# Fitting a minibinder to a UBC core domain

How can one small protein satisfy both the greasy and the charged parts of a surface? That is the problem posed by this site on a UBC core domain-containing protein from Thermoplasmata. Its loops offer phenylalanines, prolines and backbone groups, while a neighboring helix carries arginines. Covering the nonpolar groups can aid binding, but burying a charge without a partner is costly.

The target sequence is: MGLPKQVLVRRINNELGQCSEYLEADLPAIPEDARFPLEIRIDLVNHPAYVSEDRMSRKHACRLIISEEYPFRKPEARWITPIFHPNIMMPEDGGYVCLRTLDDWSFGSSMLAFVKSLEHLIGDPRPKNPFGTESCLAASRFFSDNPLGMEMSVSYGGR

The 71-residue binder starts as: SSDLTPEEQEEYRAEIRKLLPKSQALSSIFDNFASTVRELFDLVPDIPEELLKLIIKSSEEYIAKQEAKQQ

Predicted complex (target, then binder):
């Protein structure tokens, strides 16, 4: 059971507008006859994060997946750029993401808040609760052994 | 699944409206509750009972969890 398509599409377009800093500038509005699930590219720029034990990148992207049961069903995220993180699987492993805020989703919840949680997660690896994939276990050991690695962000004003 | 009388429809709508102050008081991330409810009520005269119940359940459960966290 979900919102009537007219209401659903209006809700999604309004929320995509709220997420505009993370979206391609020319993203067309979602039409009422859109096929679900929707897949929307989210770009997270100027966010330093490890892509391997000795390399960092400031540019990251994931695919946001929105079902026609939205907002009763939360969005899903699938990472699509390289990442070395205990709570984000490599794209080759499916790109799944573990967010605590996913447990507190409701009809009134915000797509922008979901995206901001992804943004926060990049810079706040949680090594005590990794996914069981090889890369996530390796990242768990890395961030457990290197506490400075968890202080990820160097702001533009920093260097 | 069954059609609601106009009186039953309004009872559910009134129950949802009672959640507006609590939803707005919790955080700005709930702005979507009020706008979605307004659009739904304006555009859809005969909202299915199952949808009305789902809105109430989803929202009340979330509000209760957030209030417990704030202590």
């Amino acid at each position: 059971m979900g919102l009537p398509k007219q209401v659903l599409v209006r809700r999604i377009n309004n929320e995509l507008g709220q997420c505009s800093e993370y979206l391609e500038a020319d993203l067309p509005a979602i039409p009422e006859d859109a096929r679900f699930p929707l897949e929307i590219r989210i770009d997270l720029v100027n966010h330093p994060a490890y892509v391997s034990e000795d390399r960092m990148s400031r540019k990251h992207a994931c695919r946001l997946i929105i079902s026609e049961e939205y907002p009763f069903r939360k969005p899903e995220a699938r990472w699509i750029t390289p990442i070395f993180h205990p709570n984000i699987m490599m794209p080759e492993d499916g790109g799944y993401v573990c967010l605590r805020t996913l447990d507190d989703w409701s009809f009134g919840s915000s797509m922008l808040a979901f995206v901001k949680s992804l943004e926060h997660l990049i810079g706040d690896p949680r090594p005590k609760n990794p996914f069981g994939t090889e890369s996530c276990l390796a990242a768990s050991r890395f961030f457990s052994d290197n506490p400075l690695g968890m202080e990820m962000s160097v702001s533009y004003g920093g260097r | 699944s069954s059609d609601l009388t106009p009186e039953e429809q309004e009872e559910y709508r009134a129950e949802i409206r009672k959640l507006l102050p609590k939803s707005q008081a919790l955080s700005s991330i709930f702005d979507n509750f009020a706008s979605t409810v307004r659009e739904l009520f304006d555009l859809v005269p005969d909202i299915p009972e199952e949808l009305l119940k789902l809105i109430i359940k989803s929202s009340e459960e979330y509000i209760a969890k957030q209030e417990a966290k704030q202590q």

All structures here are models, and the effects on binding are computed estimates that no experiment has tested. Each variant is compared with the parent sequence, meaning the best design so far. Mutations are always in the binder and come in groups, so their separate effects can only be inferred.

## E39D, L51N, S58D and K65P

What follows from a shorter acid in helix 2, plus an amide, an acid and a proline in helix 3? Predicted binding is weaker.

Binder L51 packs against target M1, L3 and F72, whereas N51 trades that nonpolar cover for a hydrogen bond to the target's G2 backbone. Binder D39 still meets target R10, and D58 keeps the serine's hydrogen bond to the target's F107 backbone. The lost packing is a plausible cause, as is proline's tendency to disrupt helices.

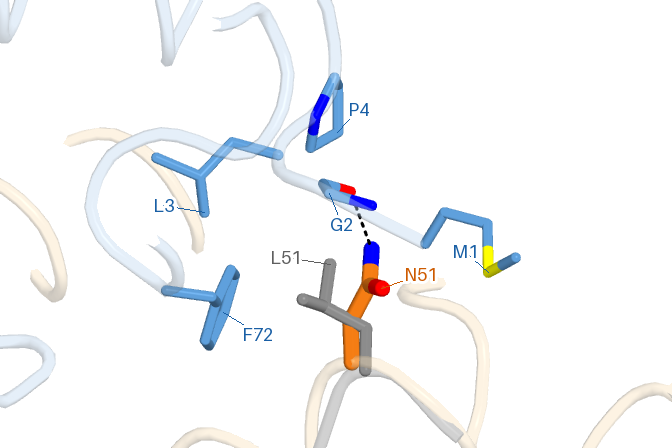
L51N beside target M1, G2, L3 and F72, with the old side chain gray, the new one orange and target residues blue. Throughout, dashed lines are the polar contacts of just the one model drawn; a bond that most other predictions lack is treated as absent in the text.

## N32R, L40W, S58L and Y62L

Can helix 2 take two larger side chains while helix 3 gains two leucines? The calculation strongly disfavors this variant.

No reliable pose emerges, leaving only the old contacts as clues. Binder N32 lies against target R11 and hydrogen-bonds to E15, so an arginine there would face both like and opposite charge. Tryptophan may also crowd target P4 and V7, where binder L40 sits.

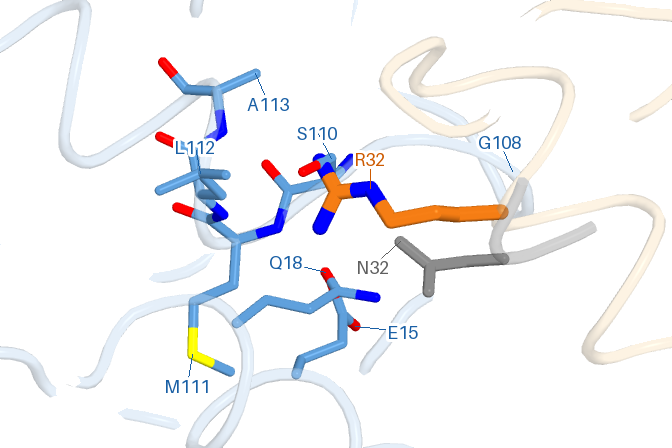
N32R laid onto the parent's pose, near target E15, Q18 and S110.

## N32L, L43K and V44F

How do a leucine and a lysine in helix 2 fare with a phenylalanine in the following loop? Binding is predicted to be much weaker.

The binder's placement becomes uncertain. Leucine cannot make N32's hydrogen bond to target E15, and lysine adds positive charge where L43 touches target Q6 and R10. Neither can be blamed individually.

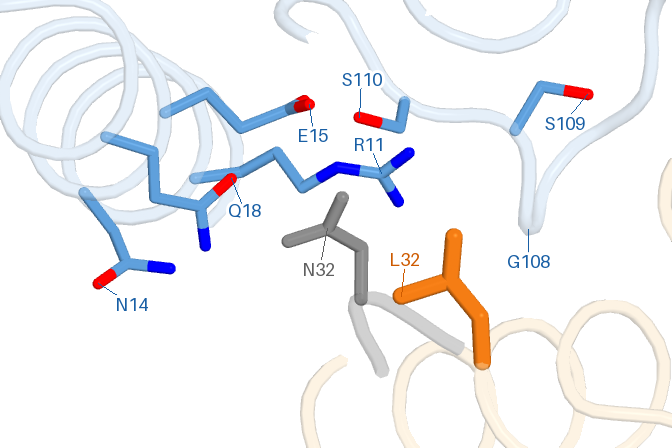
N32L superimposed on the parent's pose, near target R11, E15 and S110.

## I29L, N32V, S58G and K65E

What if two aliphatic substitutions in helix 2 join a glycine and a charge reversal in helix 3? The variant is heavily disfavored.

The model gives no trustworthy arrangement. The side chains that hydrogen-bond to target E15 and the F107 backbone, binder N32 and S58, are both gone. Valine and glycine are also poor helix formers, which may add to the cost.

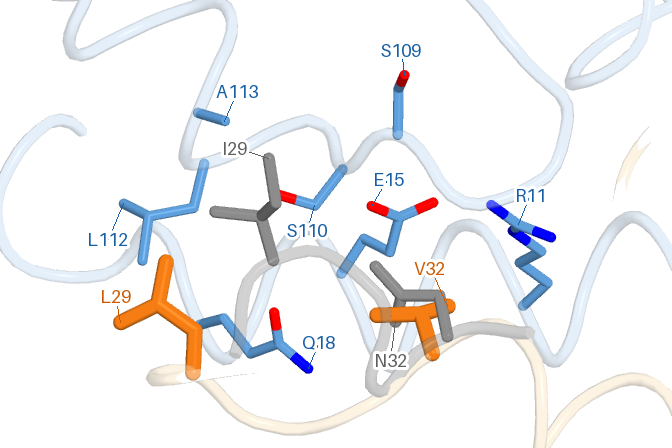
N32V and I29L with target R11, E15, S109 and S110.

## T36I, L40A, L43E and V44G

Does it help to make position 36 nonpolar, trim 40 and 44, and put an acid at 43? Predicted binding falls sharply.

Isoleucine lacks the hydroxyl that lets binder T36 hydrogen-bond to target R11. Alanine and glycine offer far less surface to target P4, which binder L40 and V44 both cover. These explanations are tentative because the pose is unresolved.

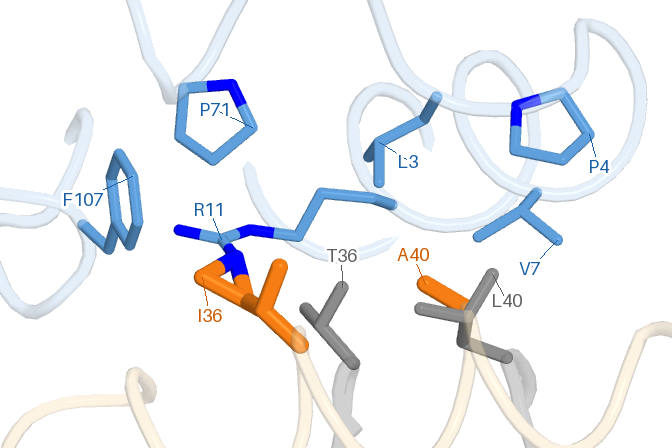
T36I and L40A with target L3, P4, V7 and R11.

## I29E, N32L, T36D and V44F

What do two acids and a leucine in helix 2 do alongside an aromatic loop residue? This variant is favored by the calculation, and all four mutations enter the parent sequence.

Binder D36 turns the threonine's hydrogen bond with target R11 into a salt bridge, a natural match for arginine. E29 hydrogen-bonds to target S109, where isoleucine only grazed the loop. L32 gives up target E15 and rests on R11 and S110, while F44 takes over valine's contact with target P4. Binder F33 now reaches target P71 and F72, and binder F30 reaches F107, although some contacts with target V7 and R10 disappear.

N32L and V44F have already appeared in a strongly disfavored variant, so their company evidently matters.

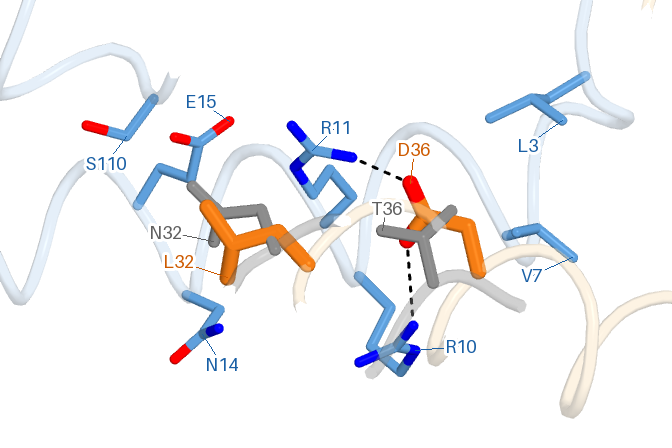
N32L and T36D with target L3, R10, R11 and S110.

## F30R, D36V and K65R

How does the new parent sequence respond to two arginines and a valine? Its predicted binding becomes far weaker.

Binder V36 packs on target L3, V7 and R11 but cannot make the salt bridge. R30 loses phenylalanine's contact with target F107, and R65 loses lysine's hydrogen bond to the target's D103 backbone. Giving up both a charge pair and aromatic packing probably accounts for much of the drop.

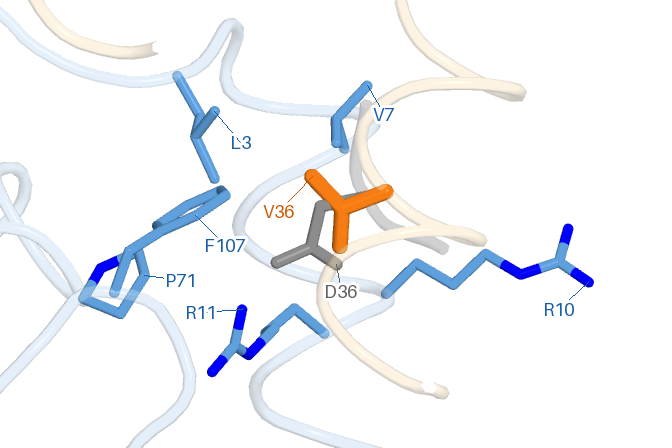
D36V among target L3, V7, R10 and R11.

## L32I, S58D and A64K

What comes of a leucine isomer in helix 2 and two new charges in helix 3? The calculation comes down firmly against them.

Binder I32 hardly reaches target R11, which leucine covers. S58 now nestles against target F72 and F107; aspartate hydrogen-bonds to the F107 backbone but leaves F72. A charge beside these rings may be costly despite that bond. Position 64 makes no lasting contact before or after.

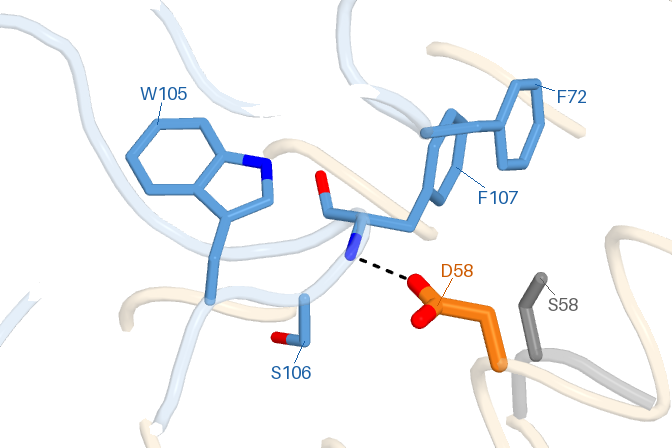
S58D beside target F72, S106 and F107.

## L32G, S58Y and S59M

Can added bulk in helix 3 offset a side chain removed from helix 2? Predicted binding is much weaker.

Binder Y58 retains target F72 and F107, and M59 packs on F107, which serine only brushed. Meanwhile, G32 loses leucine's packing on target R11 and S110, and binder Y62 slips off F107. Crowding in helix 3 or a more flexible helix 2 could be responsible.

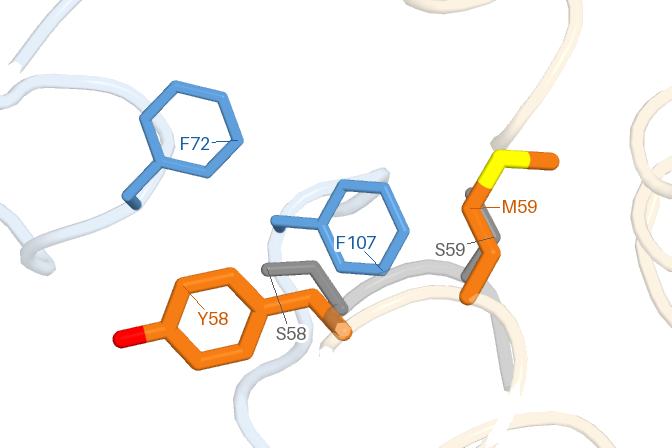
S58Y and S59M with target F72 and F107.

## E29Q, L43Q, Y62H and K65R

Are two glutamines, a histidine and an arginine interchangeable with the residues they replace? Together they are strongly disfavored.

Binder Q29 preserves the hydrogen bond to target S109, but Q43 loses leucine's contact with target Q6. Of tyrosine's target partners S106, F107 and G108, H62 keeps only F107. R65 again lacks the bond to the target's D103 backbone. Several small losses may be adding up.

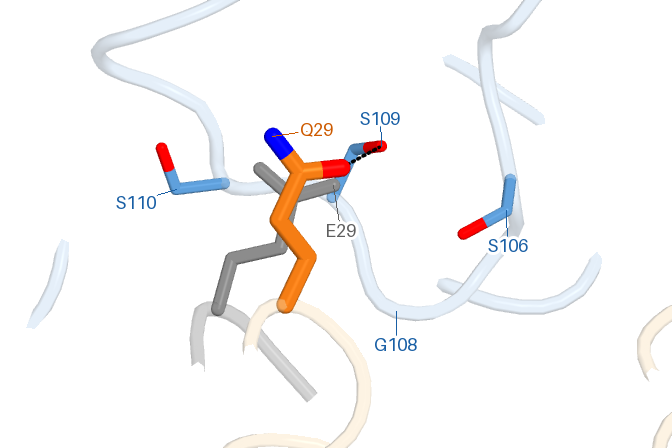
E29Q near target G108, S109 and S110.

## E29Y, L40P, E50Y and L54V

What happens when tyrosines replace two acids, and proline and valine replace two leucines? Computed binding weakens greatly.

No dependable complex is found. Proline may distort helix 2 where binder L40 meets target P4, and valine has less reach than L54, which touches target M1 and F72. The acids lost are those contacting target S109 and M1.

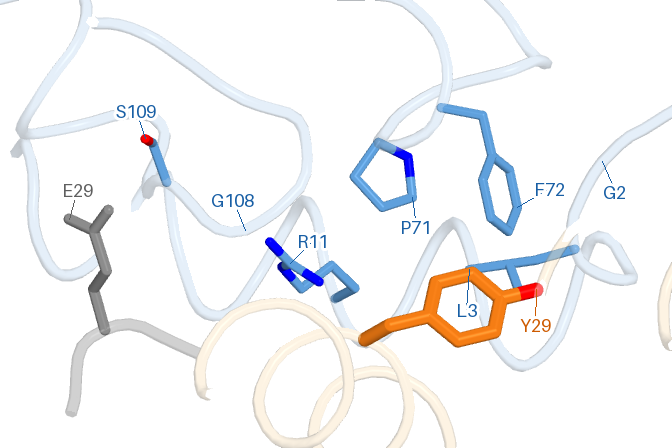
E29Y placed on the parent's pose, with target F72, G108 and S109.

## L51W, S58V and Y62T

Will helix 3 accept a tryptophan and two beta-branched residues? The variant is disfavored by a wide margin.

Its binding mode is unclear. Tryptophan may overfill the space binder L51 occupies against target M1 and F72. Threonine is much shorter than Y62, which spans target S106 to G108, and branching near the backbone can destabilize helices.

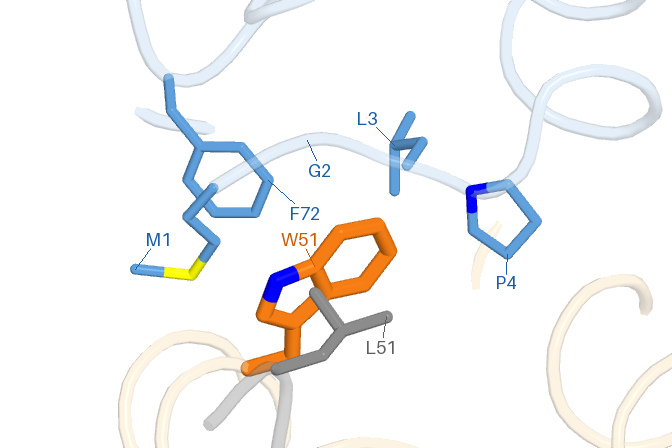
L51W with target M1, L3 and F72.

## K18E, S23L and L43K

What is the effect of a charge reversal and a leucine in helix 1, with a lysine in helix 2? Predicted binding is stronger, and all three mutations are carried forward.

Binder S23 has no steady partner, but L23 reaches target F107, bringing helix 1 against that nonpolar ring. Binder F44 gains target V7, while binder Y62 leaves F107. K43 only skims target Q6, where leucine packed, and position 18 stays out of the interface. The new leucine contact is the likeliest contributor, though no variant isolates it.

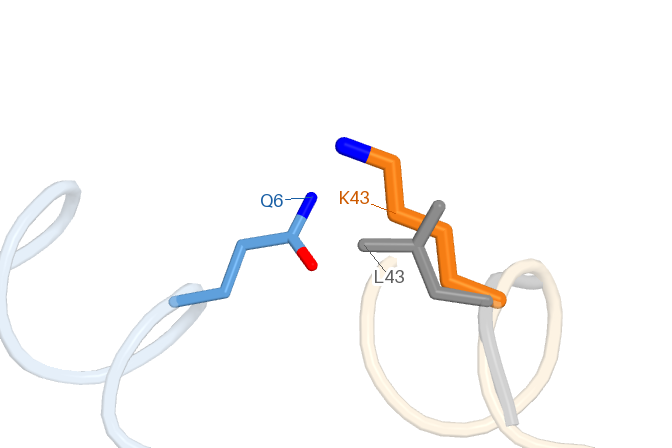
L43K beside target Q6.

## L40Y, L51I and Y62Q

How does the design fare with a tyrosine in helix 2 and isoleucine and glutamine in helix 3? It is strongly disfavored by the calculation.

Binder Y40 adds target L3 to the P4 contact, and Q62 adds target F107 to S106. However, I51 loses target F72, binder L32 leaves target R11 and S110, and binder F33 leaves target P71. These scattered changes suggest that the binder sits less snugly.

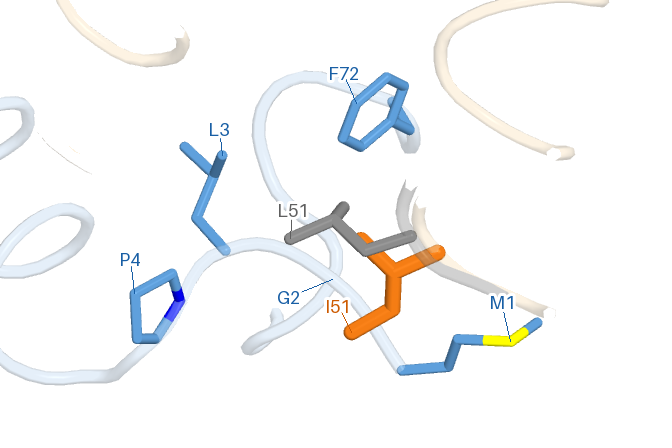
L51I with target M1, G2 and F72.

## L32S, S35Q and Y62F

What do two polar substitutions in helix 2 and one fewer hydroxyl in helix 3 achieve? Predicted binding is essentially unchanged, so the parent sequence stays.

Binder F62 meets target S106 as tyrosine does, and position 35 remains marginal to target R10. S32 surrenders leucine's packing on target R11 and S110, and binder L51 loses target F72. Those contacts appear dispensable here, so their loss alone is unlikely to explain the preceding result.

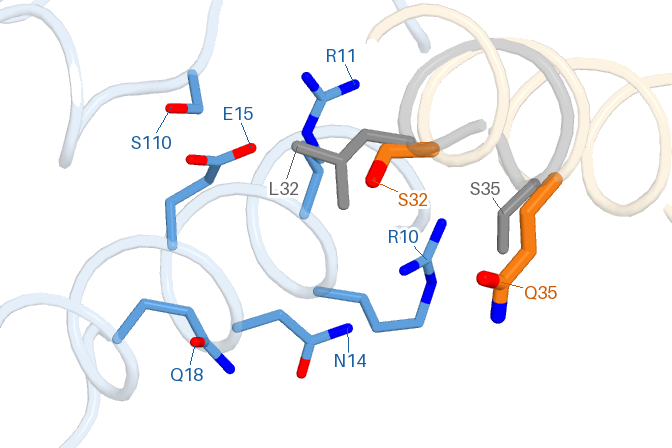
L32S and S35Q near target R10, R11 and S110.

## F30Y, L32V, F33L and L51I

Do four chemically conservative swaps preserve the fit? Predicted binding drops steeply.

The complex cannot be modeled with confidence. Binder F33 spans target P71, F72 and F107, a cluster that leucine may be too small to cover. Y30 also brings a hydroxyl toward target F107 and G108, while positions 32 and 51 become beta-branched.

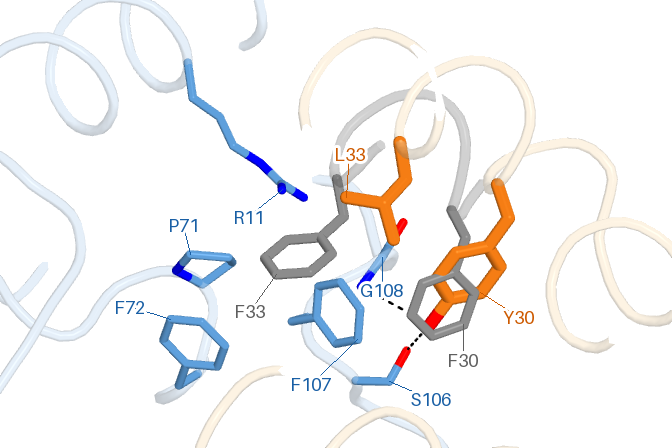
F33L and F30Y with target P71, F72, F107 and G108.

## E29L, E50D and L51I

What if one glutamate becomes leucine, another shortens, and a leucine changes its branching? The result is heavily disfavored.

There is no convincing pose to inspect. Binder E50 and L51 both touch target M1, and altering their reach together may loosen helix 3. E29 now only grazes the target loop around S109, so its contacts explain little.

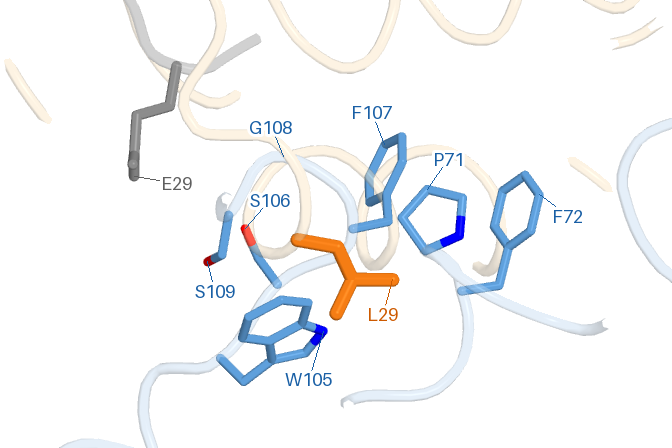
E29L overlaid on the parent's pose, with target F107, G108 and S109.

## E39Q, L40Q, F44S and L54F

How are three neutral polar residues and a new phenylalanine received? Binding is expected to be far weaker.

Although the pose is uncertain, the chemistry suggests reasons. Glutamine cannot reproduce binder E39's salt bridge with target R10. Q40 and S44 put polar groups where L40 and F44 cover target P4, and F54 may crowd target M1 and F72.

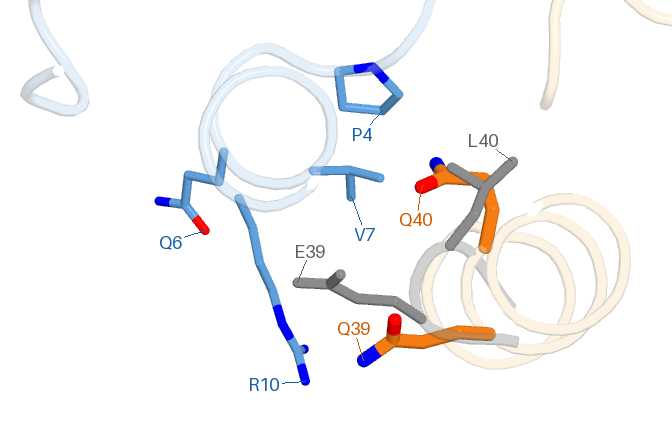
E39Q and L40Q with target P4, V7 and R10.

## F30Y, L40M, K43E and Y62F

What follows from moving a hydroxyl between two rings, adding methionine and reversing a charge? The calculation disfavors the variant.

Binder Y30 keeps the packing at its position and adds hydrogen bonds to target S106 and the G108 backbone. M40 and F62 retain target P4 and S106, respectively. E43 forms a salt bridge with target R10, but binder D36 loses its own bridge to R10, and E39 leaves target V7. The acids may be competing, and the new hydrogen bonds may not repay the cost of shedding water.

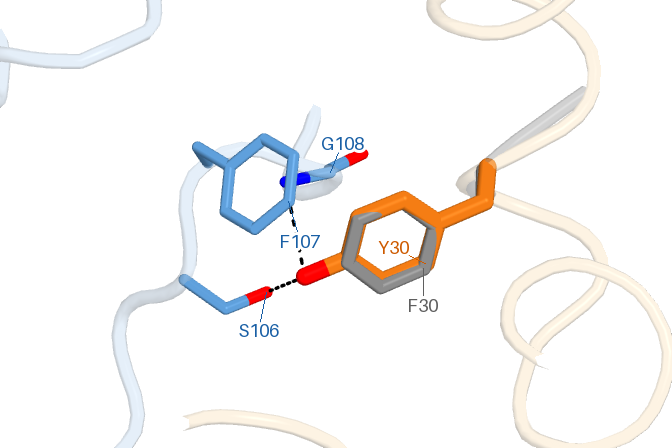
F30Y beside target S106, F107 and G108.

## What this target wants

The best design carries K18E, S23L, I29E, N32L, T36D, L43K and V44F. Its predicted binding is much stronger than that of the start, and its interface is modeled with confidence.

Its sequence is: SSDLTPEEQEEYRAEIRELLPKLQALSSEFDLFASDVRELFDKFPDIPEELLKLIIKSSEEYIAKQEAKQQ

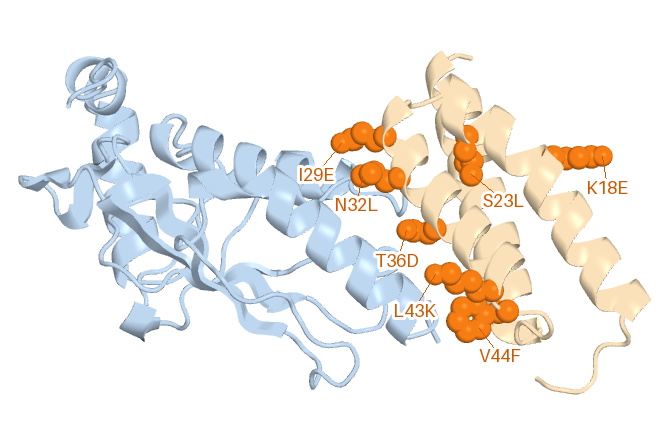
The final complex, with the target pale blue, the binder pale orange and side chains that differ from the start as orange spheres.

The predictions favor nonpolar cover for the target's rings. Binder L23, F30 and F33 surround target F107, while F33, L51, L54 and I55 meet target F72. Binder L40 and F44 cover target P4, and a small serine at 58 fits beside target F107.

They also favor well-placed charges: binder D36 and E39 pair with the target's R10 and R11 patch, and binder K69 with target D104. Position 62 appears to accept either tyrosine or phenylalanine, and 32 either leucine or serine.

The changes to avoid, judging from grouped mutations, are removing those acids, replacing the rings at binder positions 30 and 33, enlarging S58, altering L40 or L51, and putting proline or glycine into the helices. An added hydrogen bond or salt bridge is no guarantee of stronger predicted binding if the surrounding fit suffers.